# Designing a minibinder for an XRE-family regulator

The surface this binder covers is a helical stretch toward the C-terminus of an XRE-family helix-turn-helix transcriptional regulator from Alkaliphilus, where leucines lie among charged and polar side chains. The binder has 94 residues and two helices.

Target: MNFSARLKILRERKGLRQEDLALILNISRQAISNYEQGTRFPKDENLLITIADFFEVSTDYLLGRDYFPTELKKLVKDNDVTYEARKKSLIKQLTNRAEKLPEELIQRLISLLEALPSD

Starting binder: SDEFNGGLTEEEEREELEEIRRIIKRLVHNEFILSALEIIIEIIDLLNKIVKIKKKKKKSKKDKRKIKKYKRKIKKLLKQLQSLIKWYKNFRKQ

A model of the two together, with the target as the first chain:
């Protein structure tokens, strides 16, 4: 759910018409209509904060999410950190355990590893 | 629907969806690599057990049965790895 939908829902929950909200926020009714239709977005950060404060919600809730949600970006970053650490550990285990194998088996394992699809 | 995108243009929505797709592909890639390495480590452990038995000067009937058992487990693991690789290659094409 995005800003346009959340703004409309929040306004309707308070029983306000578009013109009522416009008066409260000191902007035009057409601006409210454009925001709820998704044809324009408030470019003024202070206006966004004012809207969030009026409805007693966070700016995160009001926006639905940012263009690239903070939680998703954090998930990717945390996954990459965990992945690199585990990959390094597994490669170390692989190397240590393969060290005792005959050379011909090591070469077959190298071929298998090289056959894994990369990025 | 289309007018529901919070002031995003169709181009901005397409870009957001494409970034989400790249993230999913990255997370799936990371899990694929870790799973493949874990399978390969299991294969190496079984290979080490076989090599240890083959270094014995005398091999009992029980030892020979263990080698057959380990080879069968390796074959299953190789099939699992091949299935995982095939699945991942198909996933990447999407």
């Amino acid at each position: 759910m995005n800003f346009s939908a959340r703004l409309k829902i929040l306004r309707e929950r308070k029983g306000l018409r578009q013109e009522d909200l416009a008066l409260i926020l000191n902007i035009s009714r057409q601006a409210i209509s454009n925001y709820e239709q998704g044809t324009r977005f408030p470019k003024d950060e202070n206006l966004l904060i004012t809207i969030a404060d009026f409805f007693e919600v966070s700016t995160d809730y009001l926006l639905g999410r940012d263009y690239f949600p903070t939680e998703l970006k954090k998930l990717v970053k945390d996954n990459d950190v965990t992945y690199e650490a585990r990959k390094k550990s597994l490669i170390k285990q692989l190397t240590n355990r393969a060290e005792k194998l005959p050379e011909e088996l090591i070469q077959r394992l190298i071929s298998l590893l090289e056959a894994l699809p990369s990025d | 629907s289309d007018e529901f995108n919070g002031g995003l243009t169709e181009e901005e929505e397409r870009e957001e969806l494409e970034e989400i797709r790249r993230i999913i592909k990255r997370l799936v890639h990371n899990e694929f690599i870790l799973s493949a390495l874990e399978i390969i480590i299991e294969i190496i452990d079984l290979l080490n057990k076989i090599v240890k038995i083959k270094k014995k000067k005398k091999k009992s009937k029980k030892d020979k049965r263990k080698i057959k058992k380990y080879k069968r487990k390796i074959k299953k693991l190789l099939k699992q790895l091949q299935s995982l690789i095939k699945w991942y290659k198909n996933f990447r094409k999407q």

Every structure and every effect on binding here is a computational prediction, not a measurement. Replacements are always in the binder, and each variant is built on, and compared with, the best design so far.

## Variant 1

Q: Glu12 has no steady contact, Ala36 touches target Leu116, and Asn48 meets target Leu101 and hydrogen-bonds to Arg97's backbone. How do Glu12 to Phe, Ala36 to Glu and Asn48 to Trp rate?

A: Very harmful, by prediction. The binder can no longer be placed reliably. A charge against Leu116 or a bulky ring at 48 could be responsible.

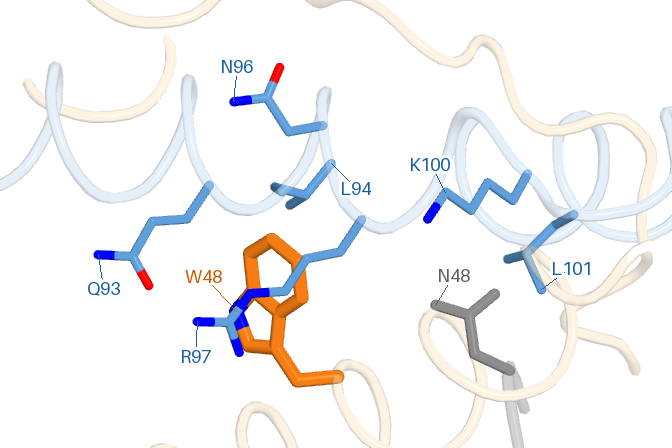
Asn48 to Trp, overlaid on the earlier pose near target Arg97 and Leu101, with the old side chain gray, the new orange and target residues blue. The close-ups each come from a single predicted structure, whose polar contacts are dashed; the text goes by what most predictions agree on, which may be fewer bonds.

## Variant 2

Q: Glu15 has no steady contact, Ile40 nestles against target Leu94, Leu112 and Leu113, and Lys89 touches target Pro117. Do Glu15 to Ser, Ile40 to Tyr and Lys89 to His reduce affinity?

A: Yes, predicted affinity falls sharply. Tyr40 trades Leu94 for Leu109 and hydrogen-bonds to Leu112's backbone, while His89 loses Pro117. Tyrosine may be too large for this leucine cluster, though its effect is not isolated.

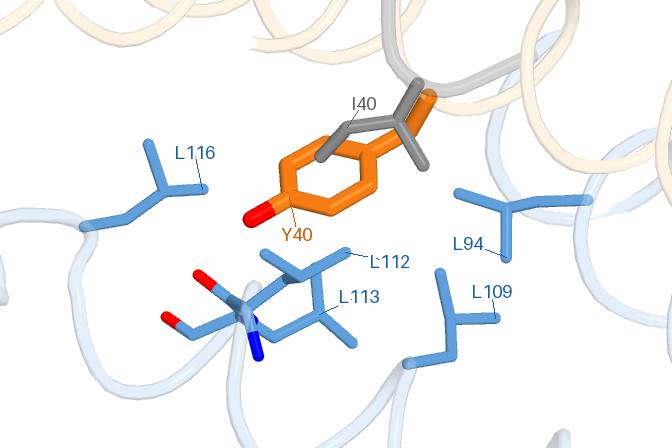
Ile40 to Tyr among target Leu94, Leu109, Leu112 and Leu113.

## Variant 3

Q: Glu38 forms a salt bridge with target Arg86 and touches Leu90; Glu15 has no steady partner. With Glu15 to Trp and Glu38 to Asp, is the binder a weaker or stronger partner?

A: Apparently neither, as modelled. The shorter Asp38 keeps the bridge but loses Leu90, and Trp15 finds no partner. The starting design stays.

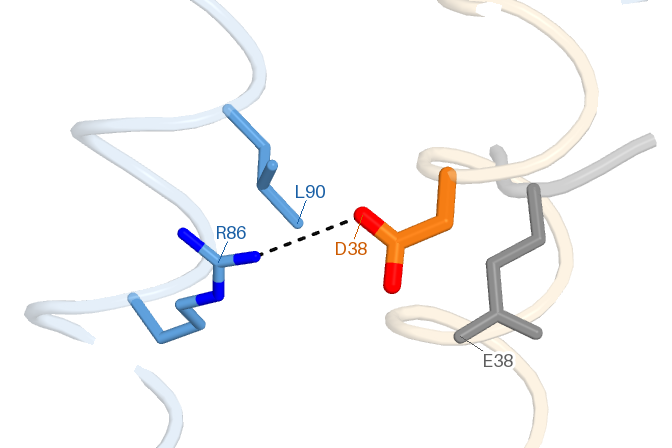
Glu38 to Asp beside target Arg86 and Leu90.

## Variant 4

Q: Glu16 grazes target Asp66, and Phe32 rests on target Pro117. How do Glu16 to Asp and Phe32 to Tyr rate?

A: Harmful, the prediction suggests. Asp16 gains a salt bridge with target Arg65 and contact with Phe68, and Tyr32 keeps Pro117. Binder Ile40 loses target Leu112, which may outweigh those gains.

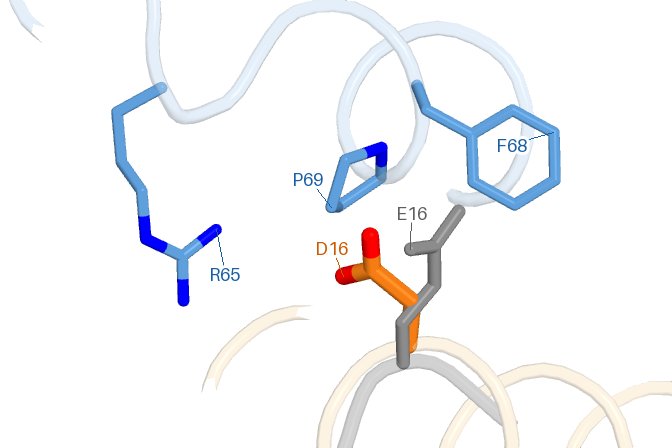
Glu16 to Asp near target Arg65 and Phe68, with the old binder overlaid on the new pose.

## Variant 5

Q: Ile44 contacts target Leu94, Arg97, Ala98 and Leu109, while Lys93 has no steady partner. Do Ile44 to Ala and Lys93 to Ala reduce affinity?

A: No, predicted affinity increases, and this becomes the best design so far. Ala44 keeps only Leu109, but binder Leu47 gains target Leu105 and Leu109, and binder Phe4 reaches target Phe41. A smaller side chain may let the helix settle closer, although Ala93 could also contribute.

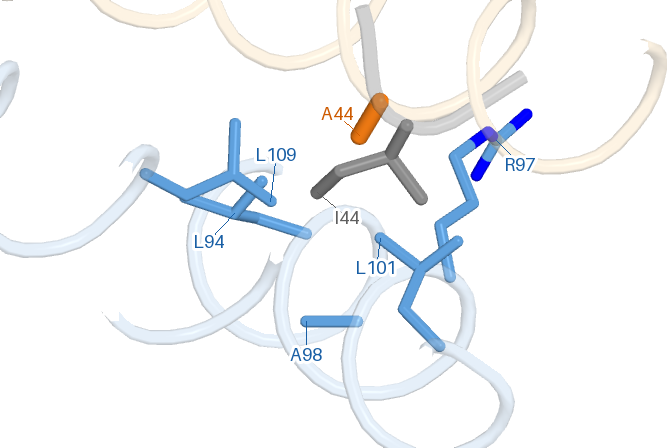
Ile44 to Ala among target Leu94, Arg97, Ala98 and Leu109.

## Variant 6

Q: Glu19 brushes target Lys73, and Glu38 pairs with target Arg86 and touches Leu90. Do Glu19 to Ile and Glu38 to Gln make a weaker or stronger partner?

A: Neither, by prediction, so both are dropped. The pose shifts, Ile19 has no steady contact, and Gln38 keeps only Leu90. The salt bridge seems dispensable.

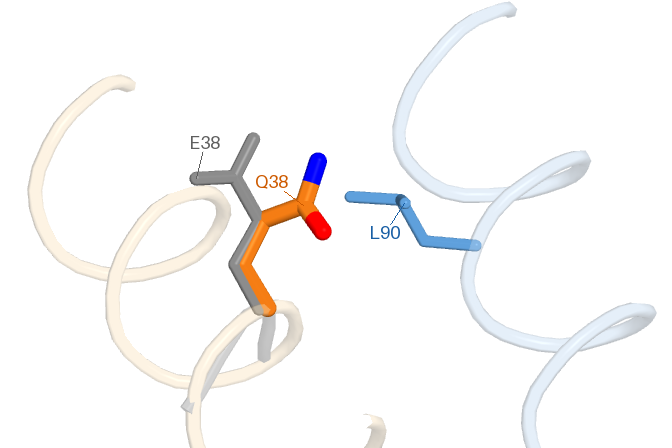
Glu38 to Gln beside target Leu90, with the old binder overlaid on the new pose.

## Variant 7

Q: Ile20 touches target Leu72, and Val51 touches target Pro102. How do Ile20 to Val and Val51 to Ile rate?

A: Most likely neutral in the model, and neither is kept. Val20 switches to target Phe68, and Ile51 adds Leu105. Both remain hydrophobic, which may explain the tolerance.

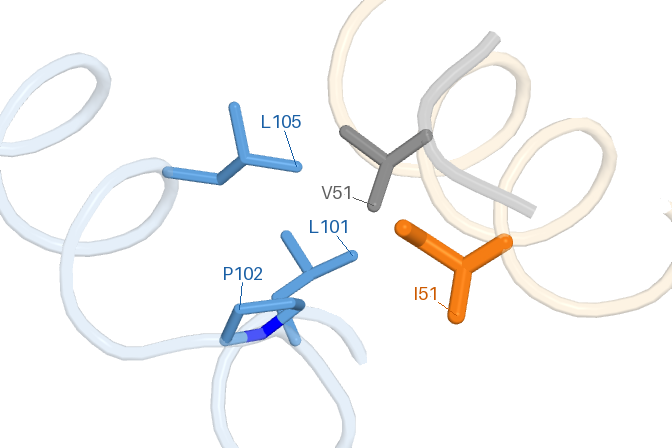
Val51 to Ile near target Pro102 and Leu105.

## Variant 8

Q: Phe4, in a loop, lies against target Phe41 and Leu63; Glu13 has no steady contact. Do Phe4 to Met and Glu13 to Ile reduce affinity?

A: No, computed affinity seems steady, and the best design is unchanged. Neither new residue engages the target, so Phe4's contacts probably add little.

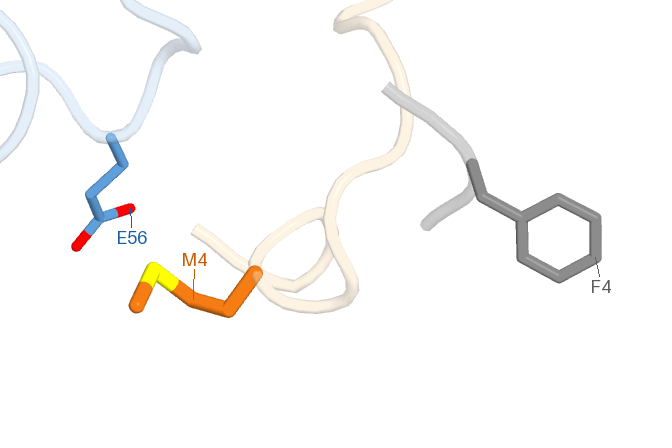
Phe4 to Met near target Glu56, with the old binder overlaid on the new pose.

## Variant 9

Q: Leu8 and Glu13 lack steady contacts, and Ile43 skims target Leu109 and Leu112. Do Leu8 to Ile, Glu13 to Leu and Ile43 to Thr make a weaker or stronger partner?

A: Apparently neither, as predicted, so none is kept. In a shifted pose, Ile8 reaches target Tyr67 and Thr43 still skims Leu109. These positions look peripheral.

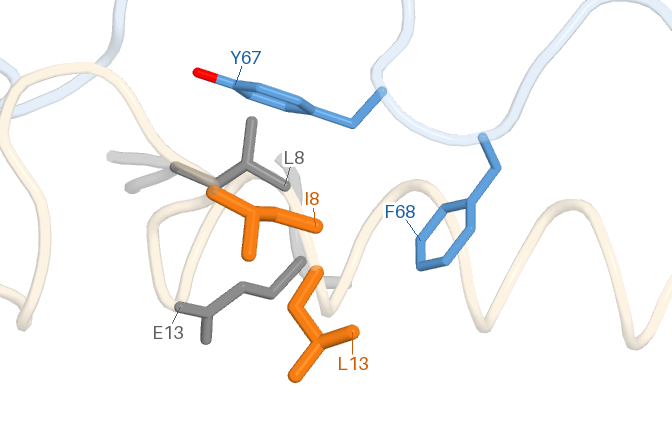
Leu8 to Ile and Glu13 to Leu near target Tyr67 and Phe68, with the old binder overlaid on the new pose.

## Variant 10

Q: Asn30 hydrogen-bonds to target Asn79 and Asp80 and touches Tyr83; Glu3 and Gly7 have no steady partners. How do Glu3 to Ala, Gly7 to Leu and Asn30 to Arg rate?

A: Neutral, by prediction, and they are set aside. Arg30 keeps Asn79 and Tyr83 and forms a salt bridge with Asp80, but binder Arg26 loses its own bridge there. One pairing may simply replace another.

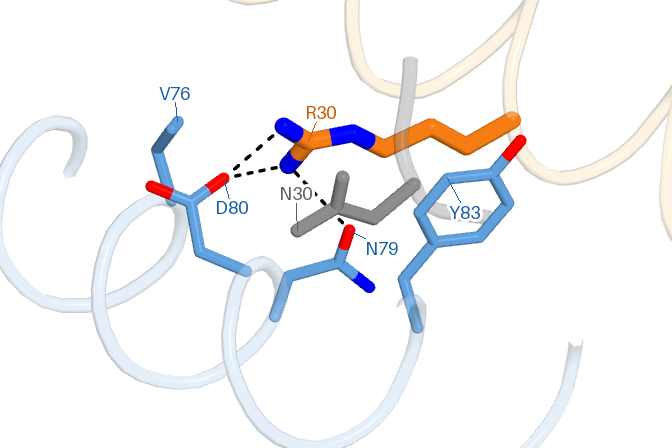
Asn30 to Arg beside target Asn79, Asp80 and Tyr83.

## Variant 11

Q: Neither Asn5 nor Gly7 holds a steady contact. Do Asn5 to Asp and Gly7 to Lys reduce affinity?

A: No, modelled affinity holds level, and neither is kept. The new charges find no partners, which likely explains the result.

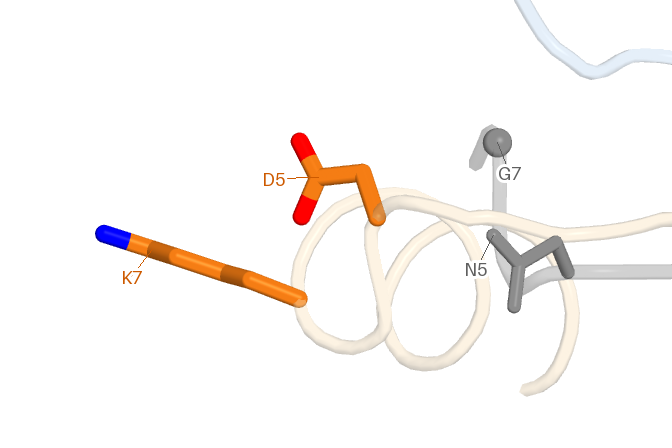
Asn5 to Asp and Gly7 to Lys, with the old binder overlaid on the new pose and no target residue close enough to draw.

## Variant 12

Q: Ile23 sits against target Leu72 and Val76, while Glu13 has no steady contact. Do Glu13 to Tyr and Ile23 to Val make a weaker or stronger partner?

A: Neither, the model suggests, so the best design stands. The pose shifts and Tyr13 stays unengaged, but Val23 retains both contacts. A smaller branched side chain seems sufficient.

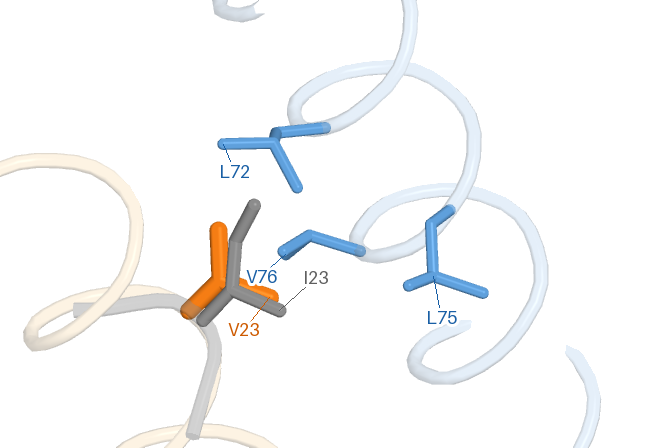
Ile23 to Val near target Leu72 and Val76, with the old binder overlaid on the new pose.

## Variant 13

Q: Phe4 contacts target Phe41 and Leu63, and Ile33 contacts target Tyr83. How do Phe4 to Leu and Ile33 to Met rate?

A: Neutral, as computed, and both are dropped. Leu4 loses its contacts, again at no apparent cost, while Met33 still offers Tyr83 a nonpolar surface.

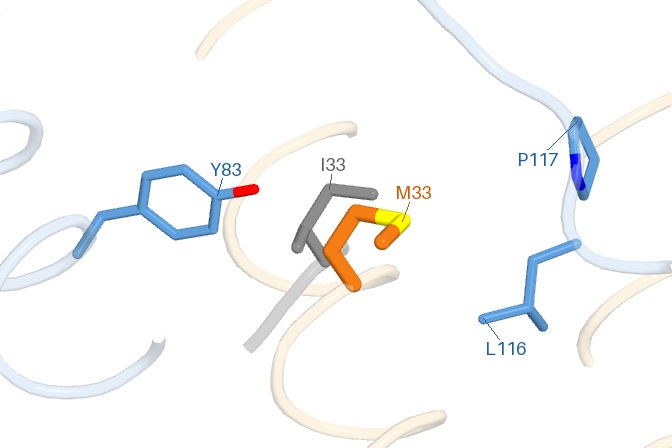
Ile33 to Met near target Tyr83, Leu116 and Pro117.

## Variant 14

Q: Glu16 now grazes target Pro69. Asn30 bonds to target Asn79 and Asp80 beside Tyr83, and Asn48 bonds to target Arg97's backbone beside Leu101. Do Glu16 to Phe, Asn30 to Gln and Asn48 to Val reduce affinity?

A: No, predicted affinity rises, making this the best design so far. In a shifted pose, Phe16 meets target Phe68 and Gln30 preserves both hydrogen bonds. Val48 gives up its bond but lies against Arg97, Lys100 and Leu101. Added nonpolar contact plausibly helps, though no single replacement can be credited.

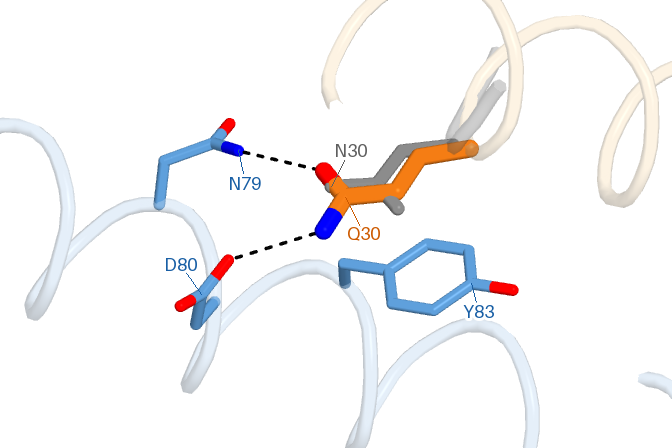
Asn30 to Gln beside target Asn79, Asp80 and Tyr83, with the old binder overlaid on the new pose.

## Variant 15

Q: Arg14 sits close to the like-charged target Arg13, Glu38 contacts target Arg86 and Leu90, and Leu47 touches target Leu101 and Leu105. Do Arg14 to His, Glu38 to Ile and Leu47 to Asp make a weaker or stronger partner?

A: Apparently neither, by prediction, so none is kept. His14 leaves Arg13, and Ile38 retains only Leu90. Asp47 keeps both leucines and pairs with target Arg108, which may offset the cost of a charge beside them.

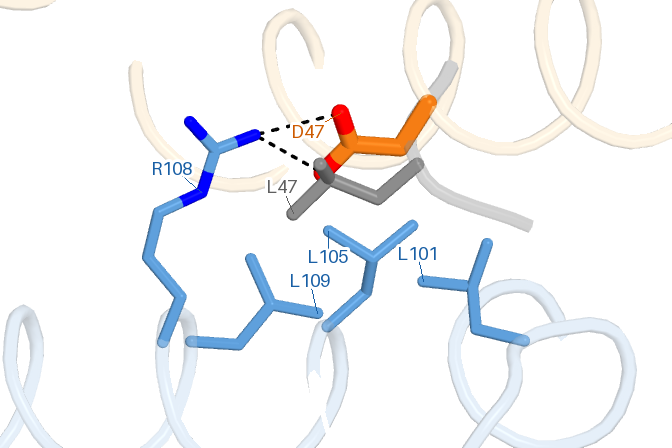
Leu47 to Asp near target Leu101, Leu105 and Arg108.

## Variant 16

Q: Ile40 contacts target Leu94, Leu112 and Leu113, Ala44 now touches target Arg97 and Leu109, and Tyr88 rests on target Pro117. How do Ile40 to Arg, Ala44 to Pro and Tyr88 to Leu rate?

A: Severely harmful, as modelled. No trustworthy arrangement emerges. Arginine would put charge among leucines and proline could disrupt the helix, so either might be to blame.

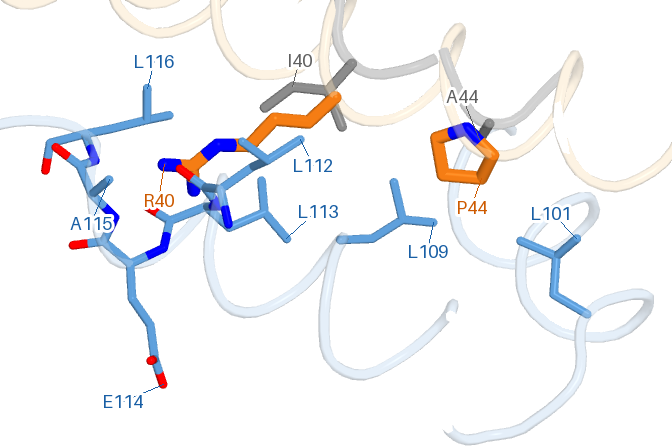
Ile40 to Arg and Ala44 to Pro, overlaid on the earlier pose near target Leu109, Leu112 and Leu113.

## Variant 17

Q: Phe16 touches target Phe68, Gln30 bonds to target Asn79 and Asp80 beside Tyr83, and Asp45 pairs with target Arg97. Do Phe16 to Leu, Gln30 to Leu and Asp45 to Glu reduce affinity?

A: Yes, predicted affinity drops steeply, and the binder's placement becomes uncertain. Leucine at 30 cannot make the side-chain hydrogen bonds that Asn, Gln and Arg do. That is a plausible cause, though the other replacements may contribute.

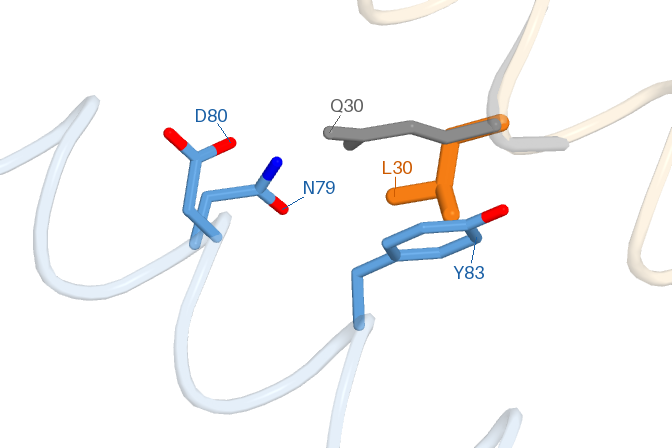
Gln30 to Leu, overlaid on the earlier pose beside target Asn79, Asp80 and Tyr83.

## What this target wants

The best design overall is variant 14, with a confidently modelled interface and better predicted binding than the start. It carries Glu16 to Phe, Asn30 to Gln, Ile44 to Ala, Asn48 to Val and Lys93 to Ala.

Final binder: SDEFNGGLTEEEEREFLEEIRRIIKRLVHQEFILSALEIIIEIADLLVKIVKIKKKKKKSKKDKRKIKKYKRKIKKLLKQLQSLIKWYKNFRAQ

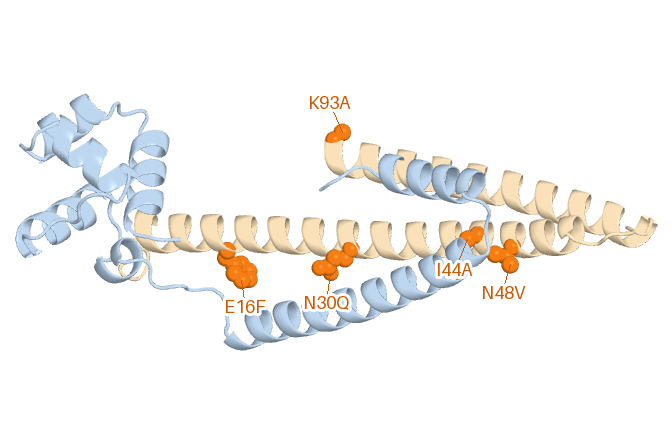
The final complex, with the target pale blue, the binder pale orange and side chains that differ from the start as orange spheres.

The predictions favor an aliphatic stripe along the binder's first helix: Leu34, Leu37, Ile40 and Ile41 cover target leucines 90, 94, 112 and 113, followed by a small residue at 44 and a compact nonpolar one at 48. They also favor a hydrogen-bonding side chain at 30 for target Asn79 and Asp80, and possibly an aromatic at 16 for target Phe68. Binder Phe32, Ile85 and Tyr88 cover target Pro117, and Asp45 pairs with target Arg97.

Position 38 tolerates losing its charge, and the N-terminal loop seems to matter little. The predictions disfavor variants with a bulky or charged residue at 40, charge at 36, proline at 44, tryptophan at 48 or leucine at 30, although each was tested only alongside other replacements.